# Minibinder variants against CcmA

The target is CcmA from Spirochaetaceae, an integral membrane protein involved in cell shape determination.

Target sequence: MSSSFDKSVLEHTRTRLGSQTFLKGELKFDSSMRISGRFQGKISSGGFLYIEEGAEIEADLFVQDVVVGGTVRGNIEAQGMVEMLDSAKIYGNVRSAKLRIADGVIFEGRCEMIRKAESVDIFSSPVKELRENIQNGD

Starting binder sequence: EILLLKVGDRLIIIEFDPEKDEPSKLDLTLDYEENGEKYKYYFDIEVIKEKDGKLKINVDEKREKLN

Here is the predicted structure of the unmutated complex.
């Protein structure tokens, strides 16, 4: 029943924003996007964001769903899913309705679940010290 | 396909797959300095897939001088 889950979106998300240099500003989009390169500021979308491995994002993220493959320094707020791939490094707080964390993720921050206290999916793998930092939303 | 946007000494790269991408709208606001003056750039980018299967990209750029 994962009908709108990220695998299908990942296969159809080919639009990619990148830069050879550091960008600072705001990025806003209404559909699905991959980002690579280096970006600082704010990213907002009513859609899906895929942060590619190697990307370095120093921004607050306000999205529907996000898959993190690269480095994020900042806070992530997702109305739906946050999925952290095994290459992900997150330094900041995460708020989402659903959270999936792969093996090998580096997550240094607090996690708060929106509207559901036990939506954290940790059975797939242990992550560094994240159990002590995960908070149920109340 | 690759679209390159140049803002001073900065290069923005937008890659599209003309066979698998979908239409989208992207707003990008960038801060930068030019000759000691501060500017804010606004890019309004629309990706349209035409009937022949080719992507068409419309870019509307504005620049605002910040004091």
């Amino acid at each position: 029943m994962s009908s709108s889950f990220d695998k299908s979106v990942l296969e159809h998300t080919r639009t990619r924003l990148g830069s050879q240099t550091f960008l600072k500003g705001e990025l806003k989009f209404d559909s699905s996007m991959r980002i690579s390169g280096r970006f600082q500021g704010k990213i907002s979308s009513g859609g899906f964001l895929y942060i590619e491995e190697g990307a370095e994002i120093e921004a607050d993220l306000f999205v529907q769903d996000v898959v993190v493959g690269g480095t994020v320094r900042g806070n992530i707020e997702a109305q739906g899913m946050v999925e952290m791939l095994d290459s992900a490094k997150i330094y900041g707080n995460v708020r989402s309705a659903k959270l999936r964390i792969a093996d090998g993720v580096i997550f240094e921050g607090r996690c708060e679940m929106i509207r559901k206290a036990e939506s954290v999916d940790i059975f797939s793998s242990p992550v560094k010290e994240l159990r002590e930092n995960i908070q149920n939303g109340d | 396909e690759i679209l390159l946007l140049k803002v001073g000494d900065r290069l923005i790269i937008i890659e599209f797959d003309p066979e698998k991408d979908e239409p989208s709208k992207l707003d990008l606001t960038l801060d930068y300095e030019e000759n000691g003056e501060k500017y804010k750039y606004y890019f309004d980018i629309e990706v349209i897939k035409e009937k022949d299967g080719k992507l068409k990209i419309n870019v509307d750029e504005k620049r605002e001088k910040l004091n």

None of these binders has been made or tested; all structures and binding effects are computed predictions.

Round 1. The variant with glutamine in place of Arg10 and aspartate in place of Glu15 is a worse predicted binder than the starting design, which stays. On the binder's second strand, Arg10 grazes target Thr21 and Phe22, and Glu15 pairs its backbone with target Arg16. The variant cannot be placed reliably. Aspartate's low strand propensity may disturb the pairing, but either change could be responsible.

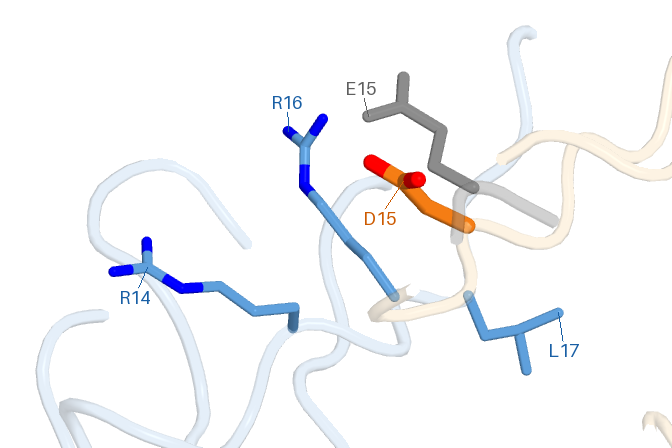
Aspartate in place of Glu15, overlaid on the earlier pose, with the old side chain gray, the new one orange, and target Arg14, Arg16 and Leu17 blue. Here and below, any dashes link polar atoms that lie close in one sampled model; a bond that most other predictions lack is treated as absent in the text.

Round 2. With tryptophan in place of Ile14 and arginine in place of Ser24, the complex is predicted to form less readily, and both changes are dropped. Binder Ile14, on the second strand, rests against target Leu17, while loop residue Ser24 just reaches target Asp30. No dependable complex emerges for the variant. The indole may crowd Leu17, though its effect cannot be separated from the arginine's.

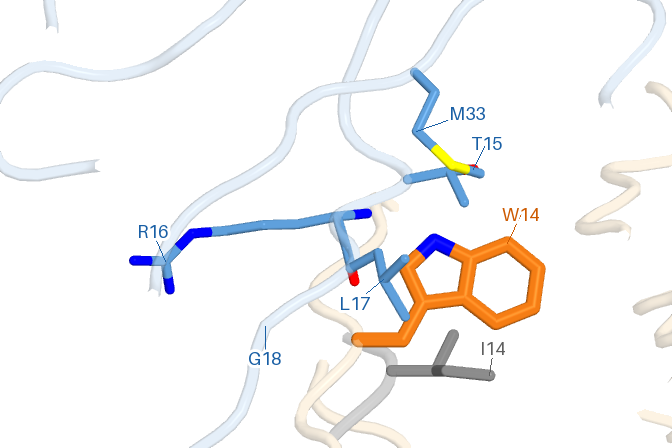
Tryptophan in place of Ile14, overlaid on the earlier pose near target Thr15, Leu17 and Met33.

Round 3. Tryptophan in place of Leu30 hinders predicted binding, so the starting design stays. Leu30, on the binder's third strand, makes a hydrophobic contact with target Leu23. The variant's placement is uncertain, and a plausible reason is that a broad, rigid ring fits this spot less well than leucine.

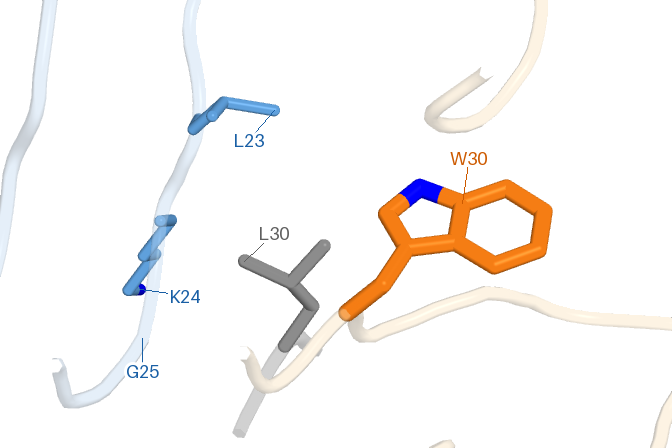
Tryptophan in place of Leu30, overlaid on the earlier pose beside target Leu23, Lys24 and Gly25.

Round 4. With valine in place of Ile12 and glutamine in place of Asp27, the predicted grip on the target tightens, and this becomes the best design so far. Binder Ile12, on the second strand, meets target Leu17 and Leu23; valine keeps only Leu23. On the third strand, Gln27 retains the backbone hydrogen bond to target Lys28. These contacts do not explain the gain. Glutamine suits strands better than aspartate, which may help, but neither change is isolated.

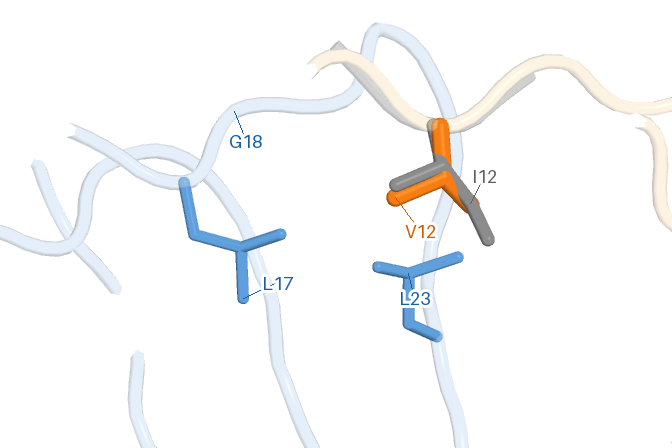
Valine in place of Ile12, with target Leu17, Gly18 and Leu23.

Round 5. The variant with lysine in place of Leu28 is predicted to be a far worse binder than the best design so far and is set aside. Leu28, on the binder's third strand, lies against target Leu27, whereas the lysine variant finds no reliable binding position. Placing a charge against this hydrophobic surface is probably costly.

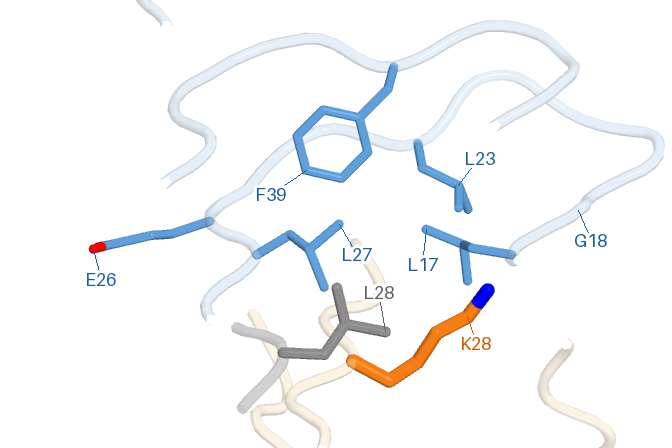
Lysine in place of Leu28, overlaid on the earlier pose among target Leu17, Leu23, Leu27 and Phe39.

Round 6. With serine in place of Glu15 and threonine in place of Phe16, the complex is expected to form about as readily, and neither change is kept. Binder Ser15 preserves the backbone bond to target Arg16. Thr16 touches target Thr15 as phenylalanine does and adds a hydrogen bond to it. Binder Asp17 also gains a salt bridge to target Arg14, and binder Glu19 a hydrogen bond to target His12. These polar contacts may do little more than replace bonds to water.

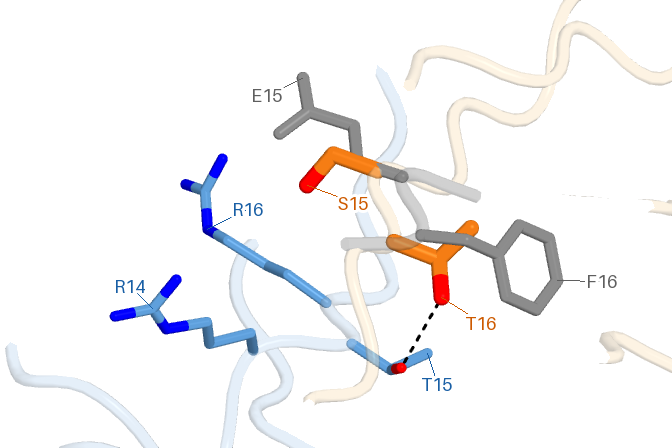
Serine in place of Glu15 and threonine in place of Phe16, with target Arg14, Thr15 and Arg16.

Round 7. Isoleucine in place of Thr29 is predicted to hinder binding, so threonine stays. Either residue bonds the binder's third strand to the backbone of target Glu26, and the variant adds a contact between binder Asp21 and target Arg14. The contacts leave the decline unexplained.

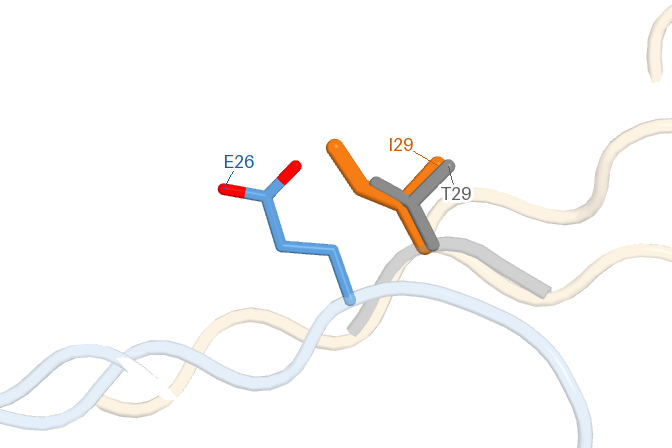
Isoleucine in place of Thr29, beside target Glu26.

Round 8. With phenylalanine in place of Glu15, the modelled grip loosens greatly, and the change is dropped. Binder Glu15 pairs with the backbone of target Arg16, but the variant's contacts are too uncertain to read. Since the serine variant holds its ground, losing the charge seems an incomplete explanation; a bulky nonpolar ring may be unwelcome here.

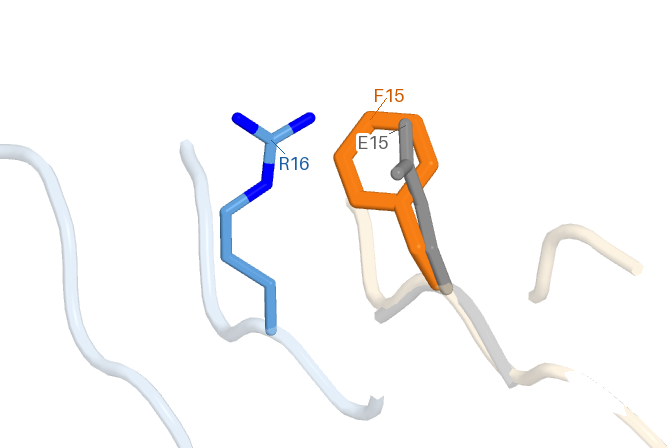
Phenylalanine in place of Glu15, beside target Arg16.

Round 9. The variant with isoleucine in place of Leu26 is a better predicted binder and becomes the best design so far. On the binder's third strand, leucine touches target Leu27 and Met33, while isoleucine keeps only Met33. Binder Asp21 also gains a hydrogen bond to target Thr15. The beta-branched side chain may steady the strand while preserving hydrophobic contact.

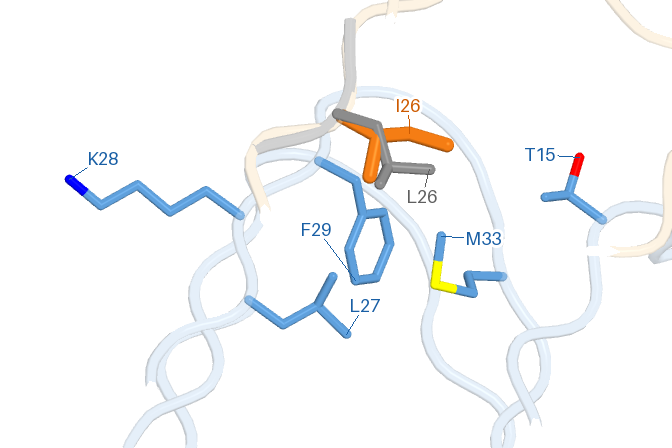
Isoleucine in place of Leu26, with target Thr15, Leu27, Phe29 and Met33.

Round 10. With histidine in place of Leu30, the complex is predicted to form far less readily, so leucine stays. Binder Leu30 sits against target Leu23, and the variant has no trustworthy placement. Taken with the tryptophan result, this suggests that the site prefers an aliphatic side chain and takes a polar ring especially poorly.

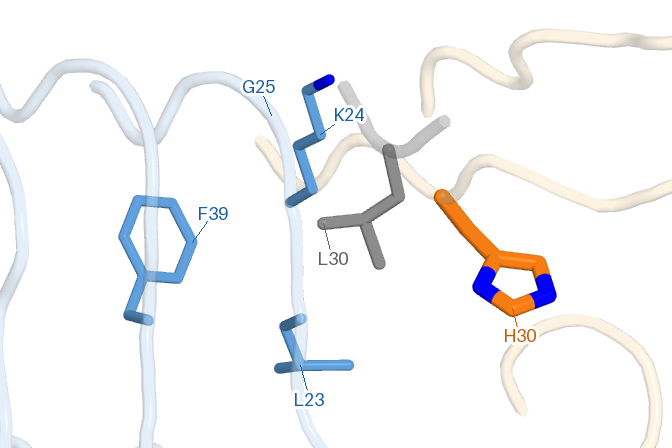
Histidine in place of Leu30, overlaid on the earlier pose near target Leu23, Lys24, Gly25 and Phe39.

Round 11. Phenylalanine in place of Leu28 severely hinders predicted binding and is not kept. In the best design so far, binder Leu28 contacts target Leu17 and Leu27; with phenylalanine, the arrangement of the complex is uncertain. Hydrophobicity alone appears insufficient, perhaps because the ring is too large for the space.

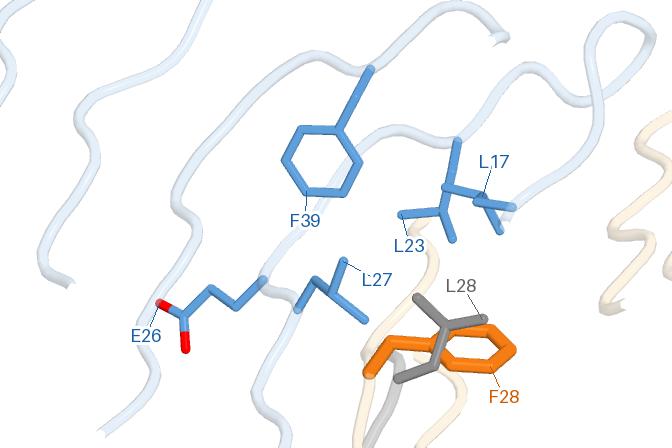
Phenylalanine in place of Leu28, among target Leu17, Leu23, Leu27 and Phe39.

Round 12. With tyrosine in place of Leu28, the computed grip loosens sharply, and leucine remains. Its contacts with target Leu17 and Leu27 give way to a poorly defined complex. Tyrosine probably shares phenylalanine's problem of bulk, and it also brings a hydroxyl to a nonpolar patch.

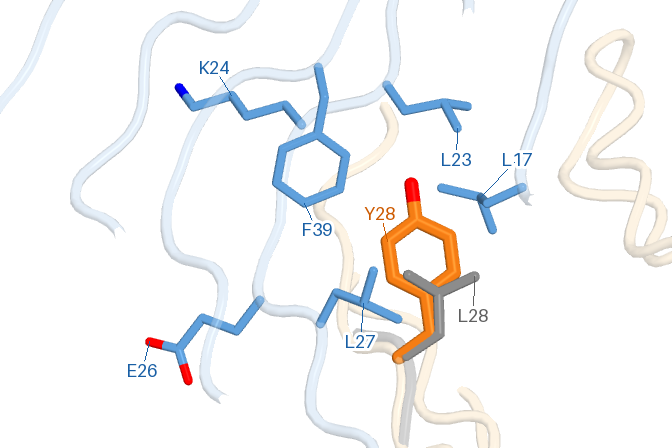
Tyrosine in place of Leu28, among target Leu17, Leu23, Leu27 and Phe39.

Round 13. The variant with tyrosine in place of Leu11 and valine in place of Leu28 is predicted to bind about as well as the best design so far, which stays. On the binder's second strand, Leu11 makes a backbone hydrogen bond to target Ser19, which Tyr11 only brushes. Val28 skims target Leu17, Glu26 and Leu27, with less contact than leucine, and binder Lys20 gains contact with target His12. A smaller aliphatic residue seems tolerable at position 28, at least alongside Tyr11.

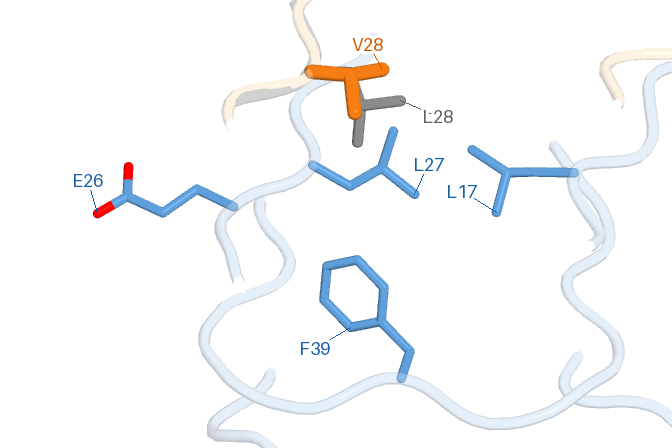
Valine in place of Leu28, with target Leu17, Glu26, Leu27 and Phe39.

Round 14. With histidine in place of Phe16, the complex is expected to form much less readily, and the change is dropped. Phe16, on the binder's second strand, has only slight contact with target Thr15 at this stage, whereas histidine hydrogen-bonds to it. A close approach of like charges between binder Lys20 and target Arg14 also disappears. Both shifts look favorable, so the contacts do not account for the result.

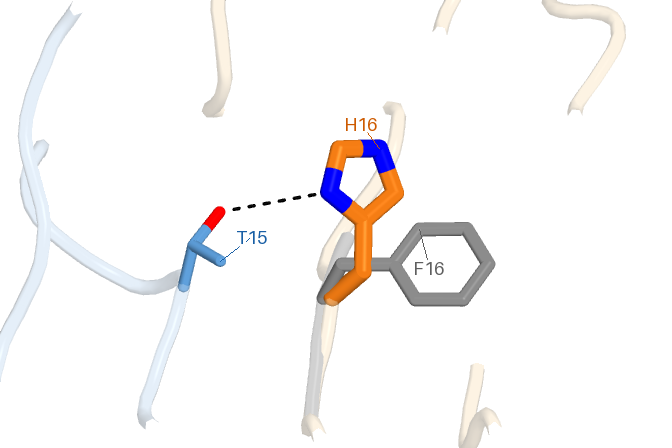
Histidine in place of Phe16, beside target Thr15.

Round 15. Histidine in place of Leu28 is predicted to hinder binding greatly and is set aside. Leucine nestles against target Leu17 and Leu27, but the variant cannot be positioned with confidence. Imidazole is both polar and rigid, which probably makes it a poor match for those aliphatic neighbors.

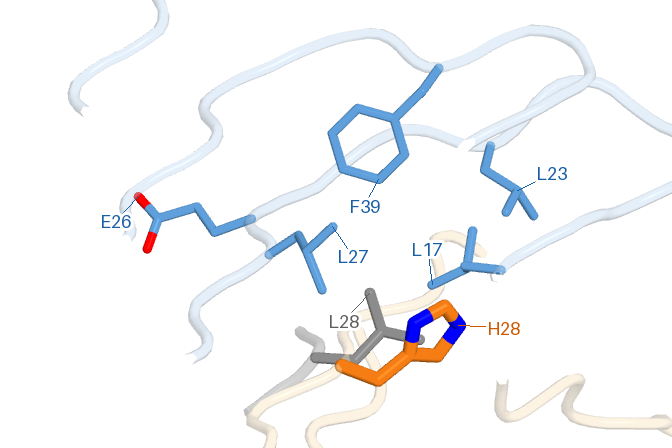
Histidine in place of Leu28, overlaid on the earlier pose among target Leu17, Leu23, Leu27 and Phe39.

Round 16. With tyrosine in place of Lys20, the predicted grip tightens greatly, and this becomes the best design so far. Lys20, in a binder loop, lies against target Arg14, bringing positive charges together. Tyrosine keeps that contact without the charge and also rests on target His12, which likely explains the gain. Elsewhere, binder Arg10 and Pro23 gain contact with target Thr21 and Thr15 respectively, and the backbone of binder Ser24 bonds to target Asp30. Binder Asp21 loses its hydrogen bond to target Thr15.

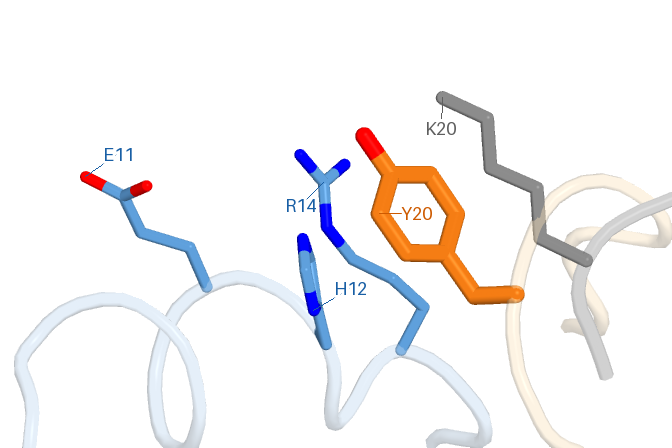
Tyrosine in place of Lys20, with target Glu11, His12 and Arg14.

Round 17. The variant with alanine in place of Arg10 and arginine in place of Leu28 is a far worse predicted binder than the best design so far, and neither change is kept. Binder Arg10 leans on target Thr21 and hydrogen-bonds to the backbone of target Phe22, while binder Leu28 meets target Leu27. The variant yields no reliable complex. The earlier lysine result makes the charge at position 28 a likely cause, though losing the Arg10 side chain may contribute.

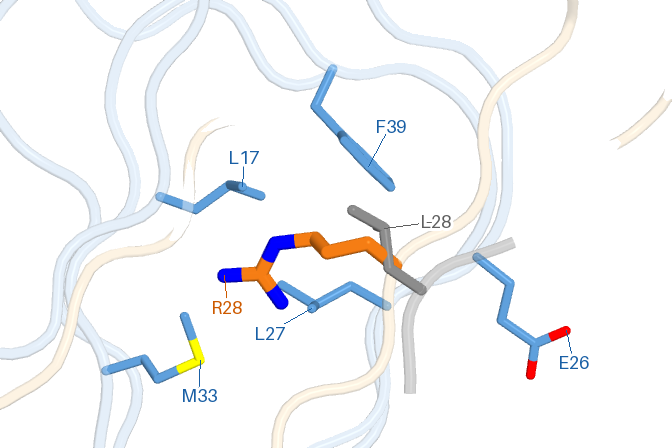
Arginine in place of Leu28, overlaid on the earlier pose near target Leu17, Leu27, Met33 and Phe39.

The best design overall comes from round 16. It carries Val12, Tyr20, Ile26 and Gln27, has a confidently modelled interface, and is predicted to bind far better than the starting design.

Final binder sequence: EILLLKVGDRLVIIEFDPEYDEPSKIQLTLDYEENGEKYKYYFDIEVIKEKDGKLKINVDEKREKLN

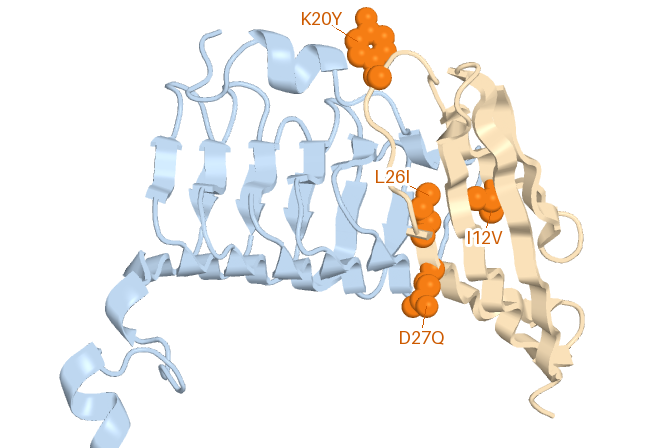
The whole final complex, with the target pale blue, the binder pale orange, and side chains that differ from the start as orange spheres.

The predictions favor a binder that pairs two strands with the target's backbone. Binder residues 13 and 15 bond to target Gly18 and Arg16, and binder residues 25, 27, 29 and 31 to target Asp30, Lys28, Glu26 and Lys24. Side chains matter even here. Position 15 suits glutamate, which forms a salt bridge with target Arg16 in the final model, far better than phenylalanine, and position 29 suits threonine better than isoleucine. Gln27 is favored in combination with Val12.

For hydrophobic contact, the predictions favor modest aliphatic side chains: binder Val12 and Leu30 against target Leu23, Ile14 against target Leu17, Ile26 against target Met33, and Leu28 against target Leu27. They argue against rings at positions 28 and 30 and against positive charge at 28.

In and beside the binder's loop, they favor Phe16 next to target Thr15, an acidic Asp17 by target Arg14, and an uncharged aromatic such as Tyr20 against target His12 and Arg14. They disfavor lysine at position 20, beside the target's positive charge, and histidine at position 16, despite its added hydrogen bond.